# Mutational analysis of a minibinder against an AlpA family regulator

The binder covers a surface made up of an exposed helix face and a neighboring loop and strand. This surface displays a tryptophan among several basic and polar side chains. The target is an AlpA family transcriptional regulator from Idiomarinaceae, possibly a single domain of it, and the binder is a 94-residue minibinder.

Target sequence: MYQEPSPENRSEILKRYNQTERMLRSCEVLDMLAVSRTSWWRYEQANLVPPARTLGGLKYWRLSSILYFIENMPASRSESCAA

Starting binder sequence: SLKEKRQIARMKKTLKDLKEMLEAAKPMLKKMKTMDEVRKFANKFRSEIDSAVLEESMLENKKIAKKLKKQAKKIKKKAEKEFKKGLKRAKKNQ

Computed backbone of the complex, before any changes:
Amino acid sequence: MYQEPSPENRSEILKRYNQTERMLRSCEVLDMLAVSRTSWWRYEQANLVPPARTLGGLKYWRLSSILYFIENMPASRSESCAA
Amino acid sequence: SLKEKRQIARMKKTLKDLKEMLEAAKPMLKKMKTMDEVRKFANKFRSEIDSAVLEESMLENKKIAKKLKKQAKKIKKKAEKEFKKGLKRAKKNQ
């Protein structure tokens, strides 16, 4: 289950990665995570990843959402990443 | 040419991904119990195809982009048949 970061968490993670907030396109997200389009789509249907925003028929994600998601992904042993 | 071959391969991968998504959508549709669930899913699926086609069309030459759009339209037609089946199943369950 995915949870959006707080404004404070977004600011902290962007600073940690020395980044400024920007919107990512599907191809950028897939490249960053090294996942297939089909796998990402399946995760979206299961609400396991940050939801896309849409504009003009194109899908976008906030960089801070993707970075936060990356940091909070559960360990490979299927453990909950509650802390 | 080599550039054209690379662009064709990219188009084929995108189409393969869309076909895989359609096959994955079939069991998801069978689990949906209301017509509203099916309609919301169908809208998301249509948007996903449209987004993928638009994104890749911006990266291809005109001839390849036209072929991509034509082939994606066939996939959308197949998807619409599956949505109709899903709607009928959901209507019977209500």

All structures and binding changes come from computational prediction, and none is measured.

In the starting model, binder helix 1 lies against target R37, T38, W41 and Q45. Helix 2 also meets target R37 and W41 and extends to G57, L58 and K59. Each round mutates the best design so far, called the parent sequence, and is compared with it.

## 1. D17E/S51Q/E55Q

The bottom line on D17E/S51Q/E55Q is much poorer predicted binding. In the parent sequence, binder D17 in helix 1 rests against target R37. In helix 2, S51 hydrogen-bonds to the target G57 backbone and touches K59, while E55 grazes target R25, C27 and L58. The variant cannot be placed reliably on the target. Glutamine may be too long for the backbone bond made by serine, but no mutation is tested alone. All three are discarded.

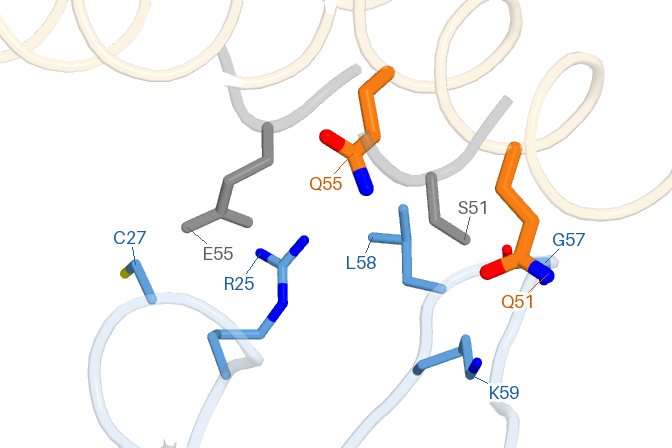
Binder S51Q and E55Q near target R25, C27, G57, L58 and K59, with old side chains in gray, new ones in orange and target residues in blue. In every panel, a dashed line is a polar contact in that particular model; the description keeps to bonds found in a majority of the models.

## 2. E48Y/A52T/E56T

Following E48Y/A52T/E56T, the target is predicted to be bound far less well than by the parent sequence. All three sites lie in binder helix 2. E48 contacts target W41 and forms a salt bridge with K59, although it also approaches the like-charged E44. Binder A52 touches target R37, with which E56 pairs. No dependable complex emerges, plausibly because the acidic partners of K59 and R37 are removed together. The set is dropped.

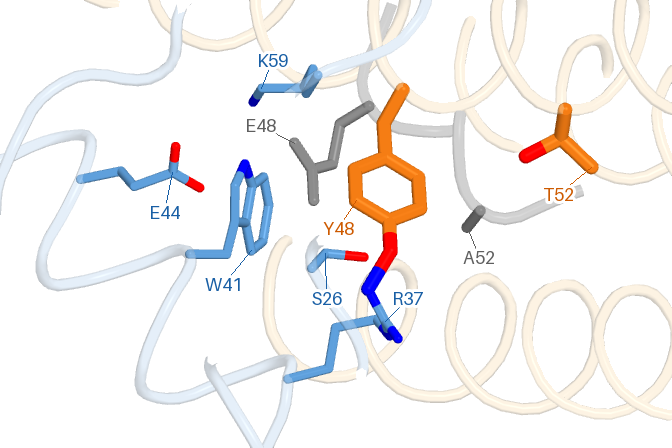
Binder E48Y and A52T with target R37, W41, E44 and K59.

## 3. E60F

E60F is neutral for predicted binding. The position lies in a binder loop, where neither glutamate nor phenylalanine makes lasting contact with the target. Elsewhere, binder E55 settles against target C27 and hydrogen-bonds to its backbone, without evident benefit. E60 is retained.

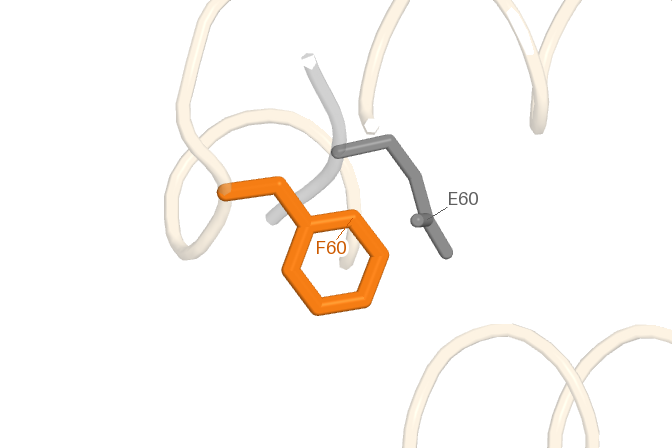
Binder E60F, with no target residue near enough to draw.

## 4. F41Y

The predicted consequence of F41Y for complex formation is a loss. Binder F41, in helix 2, lies against target W41, and the tyrosine variant has no well-defined binding arrangement. Tyrosine adds only a hydroxyl, which suggests that the site tolerates extra length or polarity poorly. F41 stays.

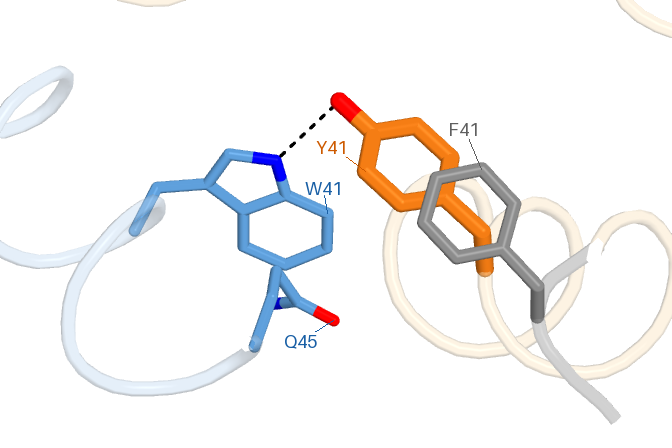
Binder F41Y beside target W41 and Q45.

## 5. F45I

In this binder, F45I reduces predicted binding. F45 sits one turn further along helix 2 and also contacts target W41. With isoleucine, the position of the binder becomes uncertain. A shorter, branched side chain probably cannot replace the broad face that an aromatic ring offers tryptophan. The mutation is rejected.

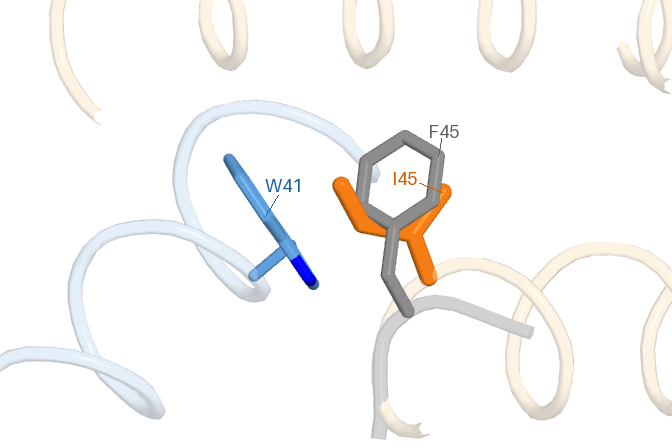
Binder F45I beside target W41.

## 6. P27E

For P27E, the net result is improved predicted binding. Neither residue at this helix 1 position holds a persistent contact with the target, so direct contacts do not explain the gain. Proline lacks the amide hydrogen needed for regular helical bonding, and replacing it may steady the helix. Glutamate may also complement the basic target surface. This variant becomes the parent sequence.

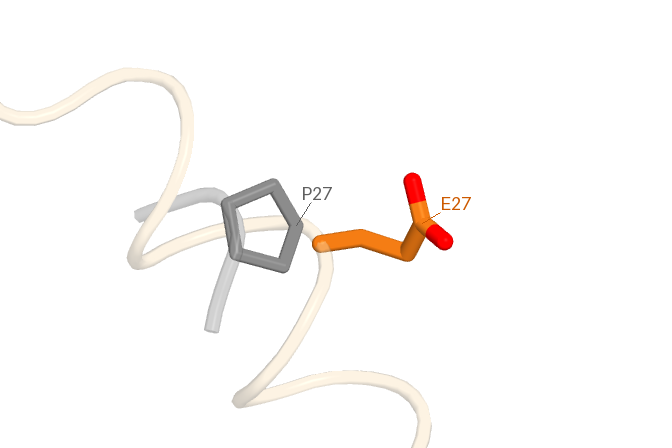
Binder P27E, with no target residue within drawing range.

## 7. A24V

After A24V, the target is expected to be bound about as well as by the parent sequence. Binder A24, in helix 1, only brushes target T38, W41 and R42. The larger valine makes firmer contact with W41 and R42, and binder E20 gains a hydrogen bond to target T38. The site accommodates the added volume with no apparent advantage, and A24 is kept.

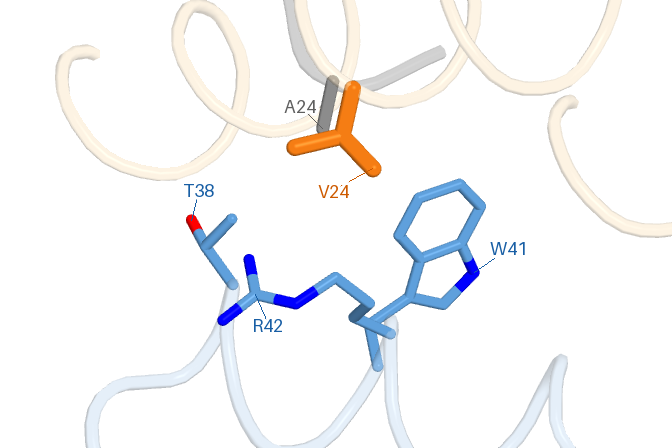
Binder A24V with target T38, W41 and R42.

## 8. L18W

L18W is unfavorable for predicted binding. Binder L18, in helix 1, makes marginal contact with target R37, and tryptophan establishes no stable contact in its place. R37 also loses its salt bridge with binder D17 and its contact with binder M21. The bulky ring may therefore disturb how this part of the helix is seated. L18 remains.

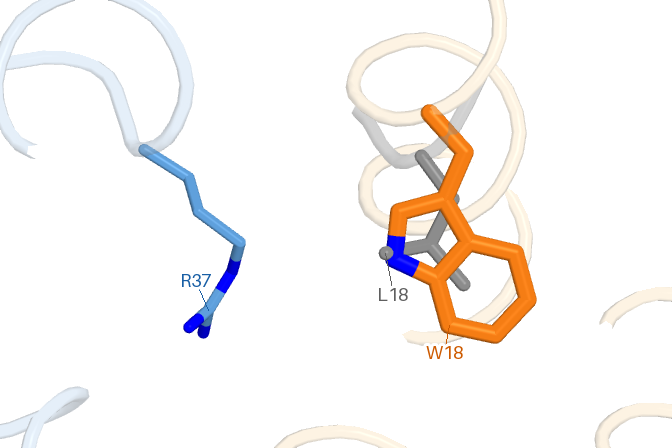
Binder L18W near target R37.

## 9. F45M

The effect of F45M on modelled complex formation is a loss. Methionine at this helix 2 site still touches target W41, so simple contact does not account for the difference. Together with F45I, the result suggests that hydrophobicity alone is insufficient and that the flat, rigid phenyl ring matters. F45 is again retained.

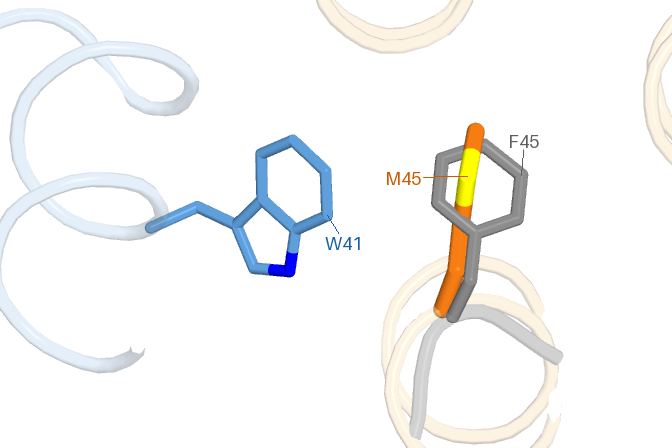
Binder F45M next to target W41.

## 10. E48D

In this background, E48D boosts predicted binding. Aspartate at this helix 2 position preserves the contact with target W41 and the salt bridge with K59. It adds a hydrogen bond to W41 and no longer sits close to target E44. The shorter side chain probably places the same charge more favorably, with less repulsion. In helix 1, binder E20 gains contact and a hydrogen bond with target T38, while M21 disengages from target R37 and T38. E48D joins P27E in the parent sequence.

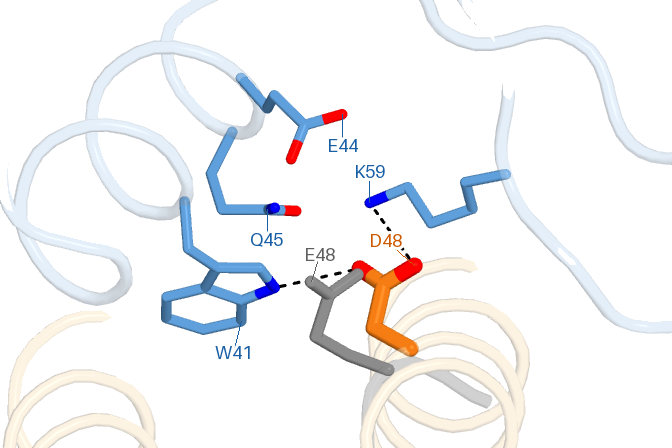
Binder E48D with target W41, E44, Q45 and K59.

## 11. A24V

The bottom line on A24V, now in the D48 background, is essentially unaffected predicted binding. Valine again turns a glancing approach to target W41 and R42 into closer packing. Binder M21 regains target T38, but binder M28 loses target W41, so contacts appear to be redistributed without net benefit. The mutation is not adopted.

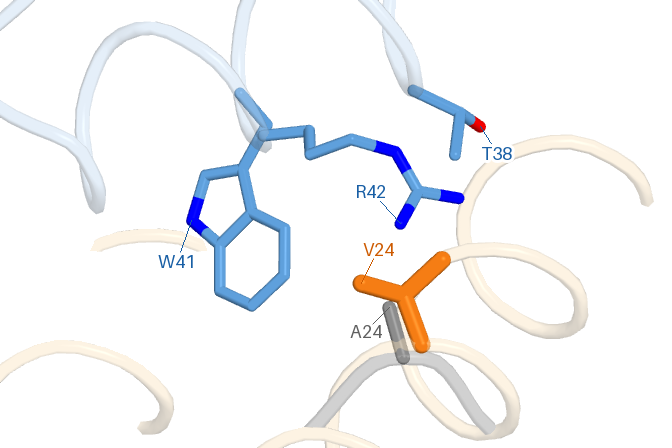
Binder A24V in the D48 background, with target T38, W41 and R42.

## 12. K12E/M28F/A52V

Following K12E/M28F/A52V, the target is predicted to be bound better than by the parent sequence. Binder position 12, in helix 1, stays clear of the target with either charge. Further along that helix, F28 keeps the contacts of methionine with target W41, R42 and Q45. In helix 2, V52 rests against target R37, which alanine only skimmed. Binder A24 also closes on target W41 and R42.

An added aromatic ring, fuller packing against arginine and a more negative net charge could each help, but their contributions are not separated. All three mutations are carried forward.

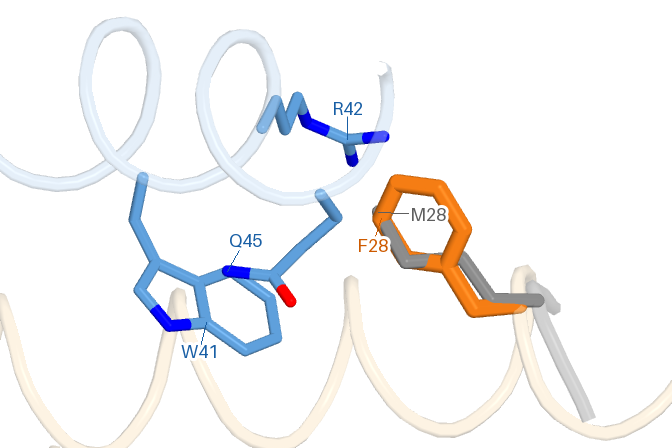
Binder M28F with target W41, R42 and Q45.

## 13. D17A/F41L/E55A

D17A/F41L/E55A is unfavorable for computed binding. Binder A17 still touches target R37 and makes a backbone hydrogen bond to T38, but the R37 salt bridge is gone. Binder A55 forfeits the salt bridge with target R25 and only grazes L58. Binder L41 keeps target W41 and adds Q45.

Elsewhere, binder M21 and A25 gain contact with target T38 and W41, respectively, while binder D48 nears the like-charged target E44. The lost charge pairs, lost ring or added repulsion may outweigh the new packing. The parent sequence is unchanged.

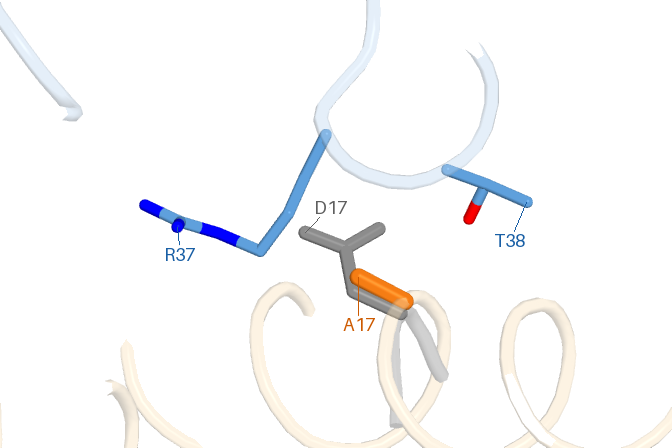
Binder D17A with target R37 and T38.

## 14. E27L

E27L makes no appreciable difference to predicted complex formation. In the current parent sequence, binder E27 forms a salt bridge with target R42, whereas leucine does not engage the target. The bridge thus appears dispensable. Since both residues suit helices, the earlier gain from P27E more likely reflects removal of proline than addition of charge. E27 stays.

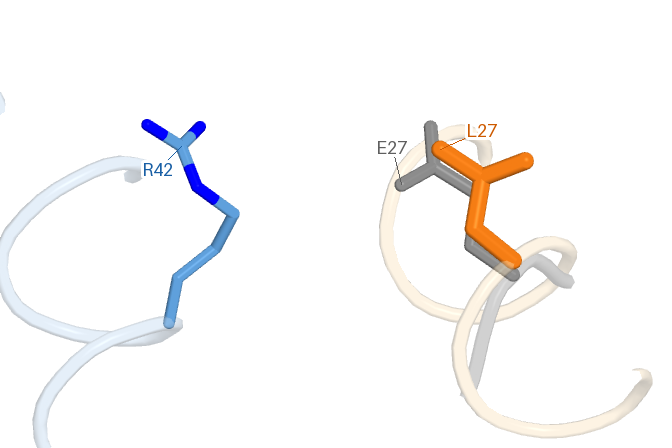
Binder E27L near target R42.

## 15. E20D

In this binder, E20D leaves predicted binding about the same. E20, in helix 1, touches target T38 and hydrogen-bonds to it. The shorter aspartate keeps the contact but loses the bond, which suggests that this bond contributes little. E20 is kept.

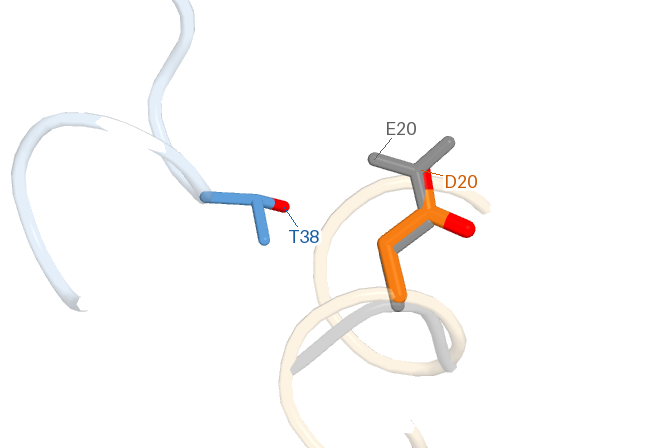
Binder E20D beside target T38.

## 16. L2K/K44S/D48H

The net result of L2K/K44S/D48H is much poorer predicted binding. Binder position 2, in helix 1, is off the interface before and after. In helix 2, S44 scarcely reaches target Q45, to which lysine hydrogen-bonded. Binder H48 still touches target W41 but loses the hydrogen bond to it, and the salt bridge with target K59 gives way to a hydrogen bond. Binder M21 gains contact with target T38. Loss of the aspartate is a plausible cause given round 10, although it is not isolated here. None of these mutations is retained.

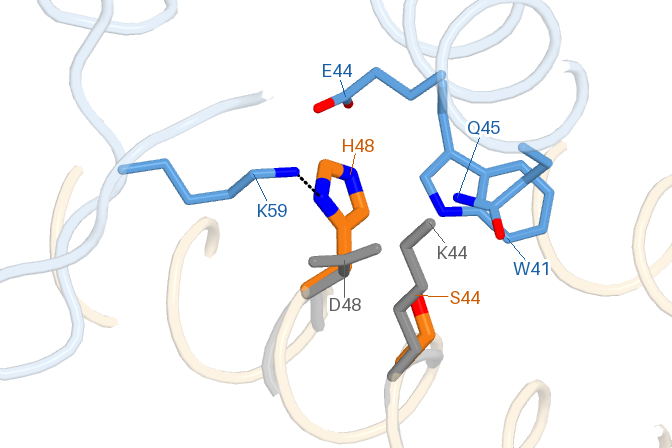
Binder D48H and K44S with target W41, E44, Q45 and K59.

## 17. A24F

With A24F, the target is expected to be bound about as well as by the parent sequence. Binder A24 now contacts target W41 and R42, whereas phenylalanine contacts only R42. Binder F28 loses R42, and binder D17 gains target T38. As with valine, added bulk seems merely to rearrange the packing. Alanine remains.

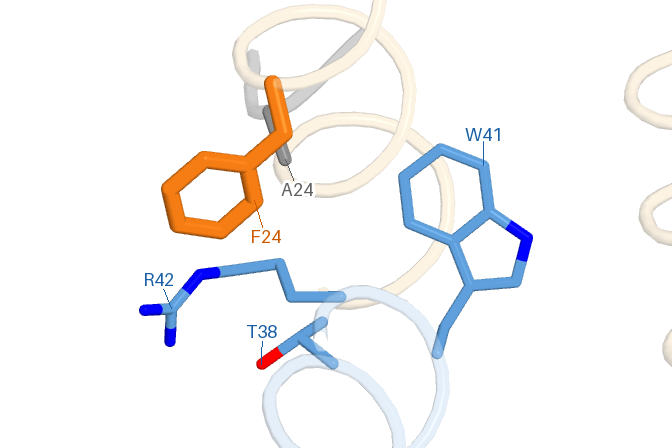
Binder A24F with target T38, W41 and R42.

## 18. M21L/D48W/S51W

M21L/D48W/S51W is strongly unfavorable for predicted binding. In the parent sequence, binder M21 touches target W41, D48 bonds to target W41 and K59, and S51 bonds to the target G57 backbone. The variant yields no trustworthy model of the complex. Tryptophans in place of small polar residues probably crowd helix 2 away from the target, though the individual effects are unknown. The set is discarded.

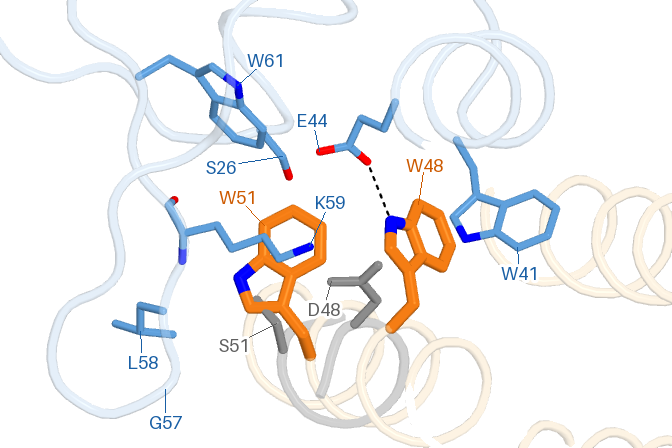
Binder S51W and D48W with target W41, E44, G57, L58 and K59.

## Final design and target preferences

The best design comes from round 12 and carries K12E/P27E/M28F/E48D/A52V. It is predicted to bind far better than the starting design, and its interface is modelled with confidence.

Final binder sequence: SLKEKRQIARMEKTLKDLKEMLEAAKEFLKKMKTMDEVRKFANKFRSDIDSVVLEESMLENKKIAKKLKKQAKKIKKKAEKEFKKGLKRAKKNQ

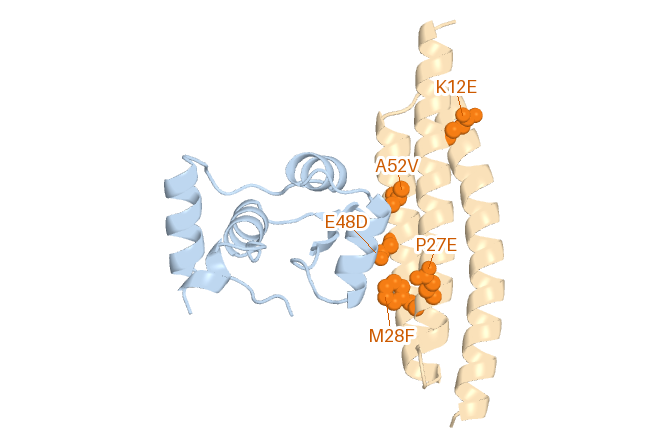
The final complex, with the target in pale blue, the binder in pale orange and side chains that differ from the start as orange spheres.

The predictions favor a hydrophobic pocket around target W41, lined by binder M21, A24, F28, F41 and F45. Phenylalanine is preferred to tyrosine at binder position 41, and to isoleucine or methionine at 45. At position 48 they favor aspartate, which links target W41 and K59 while avoiding E44.

Around this core, the favored design pairs binder D17 and E56 with target R37, and E55 with target R25. Binder V52 lies against target R37, K44 bonds to target Q45, and the small S51 reaches the target G57 backbone. Support for these choices comes only from combined mutations. Binder L54 and M58, which cover target L58, are untested.

Binder positions 20, 24 and 60 tolerate the substitutions tried, and position 27 accepts glutamate or leucine. The predictions argue against proline at 27 and tryptophan at 18 and, less directly, against bulky residues at 48 and 51 or removing the acids that face the target's basic side chains.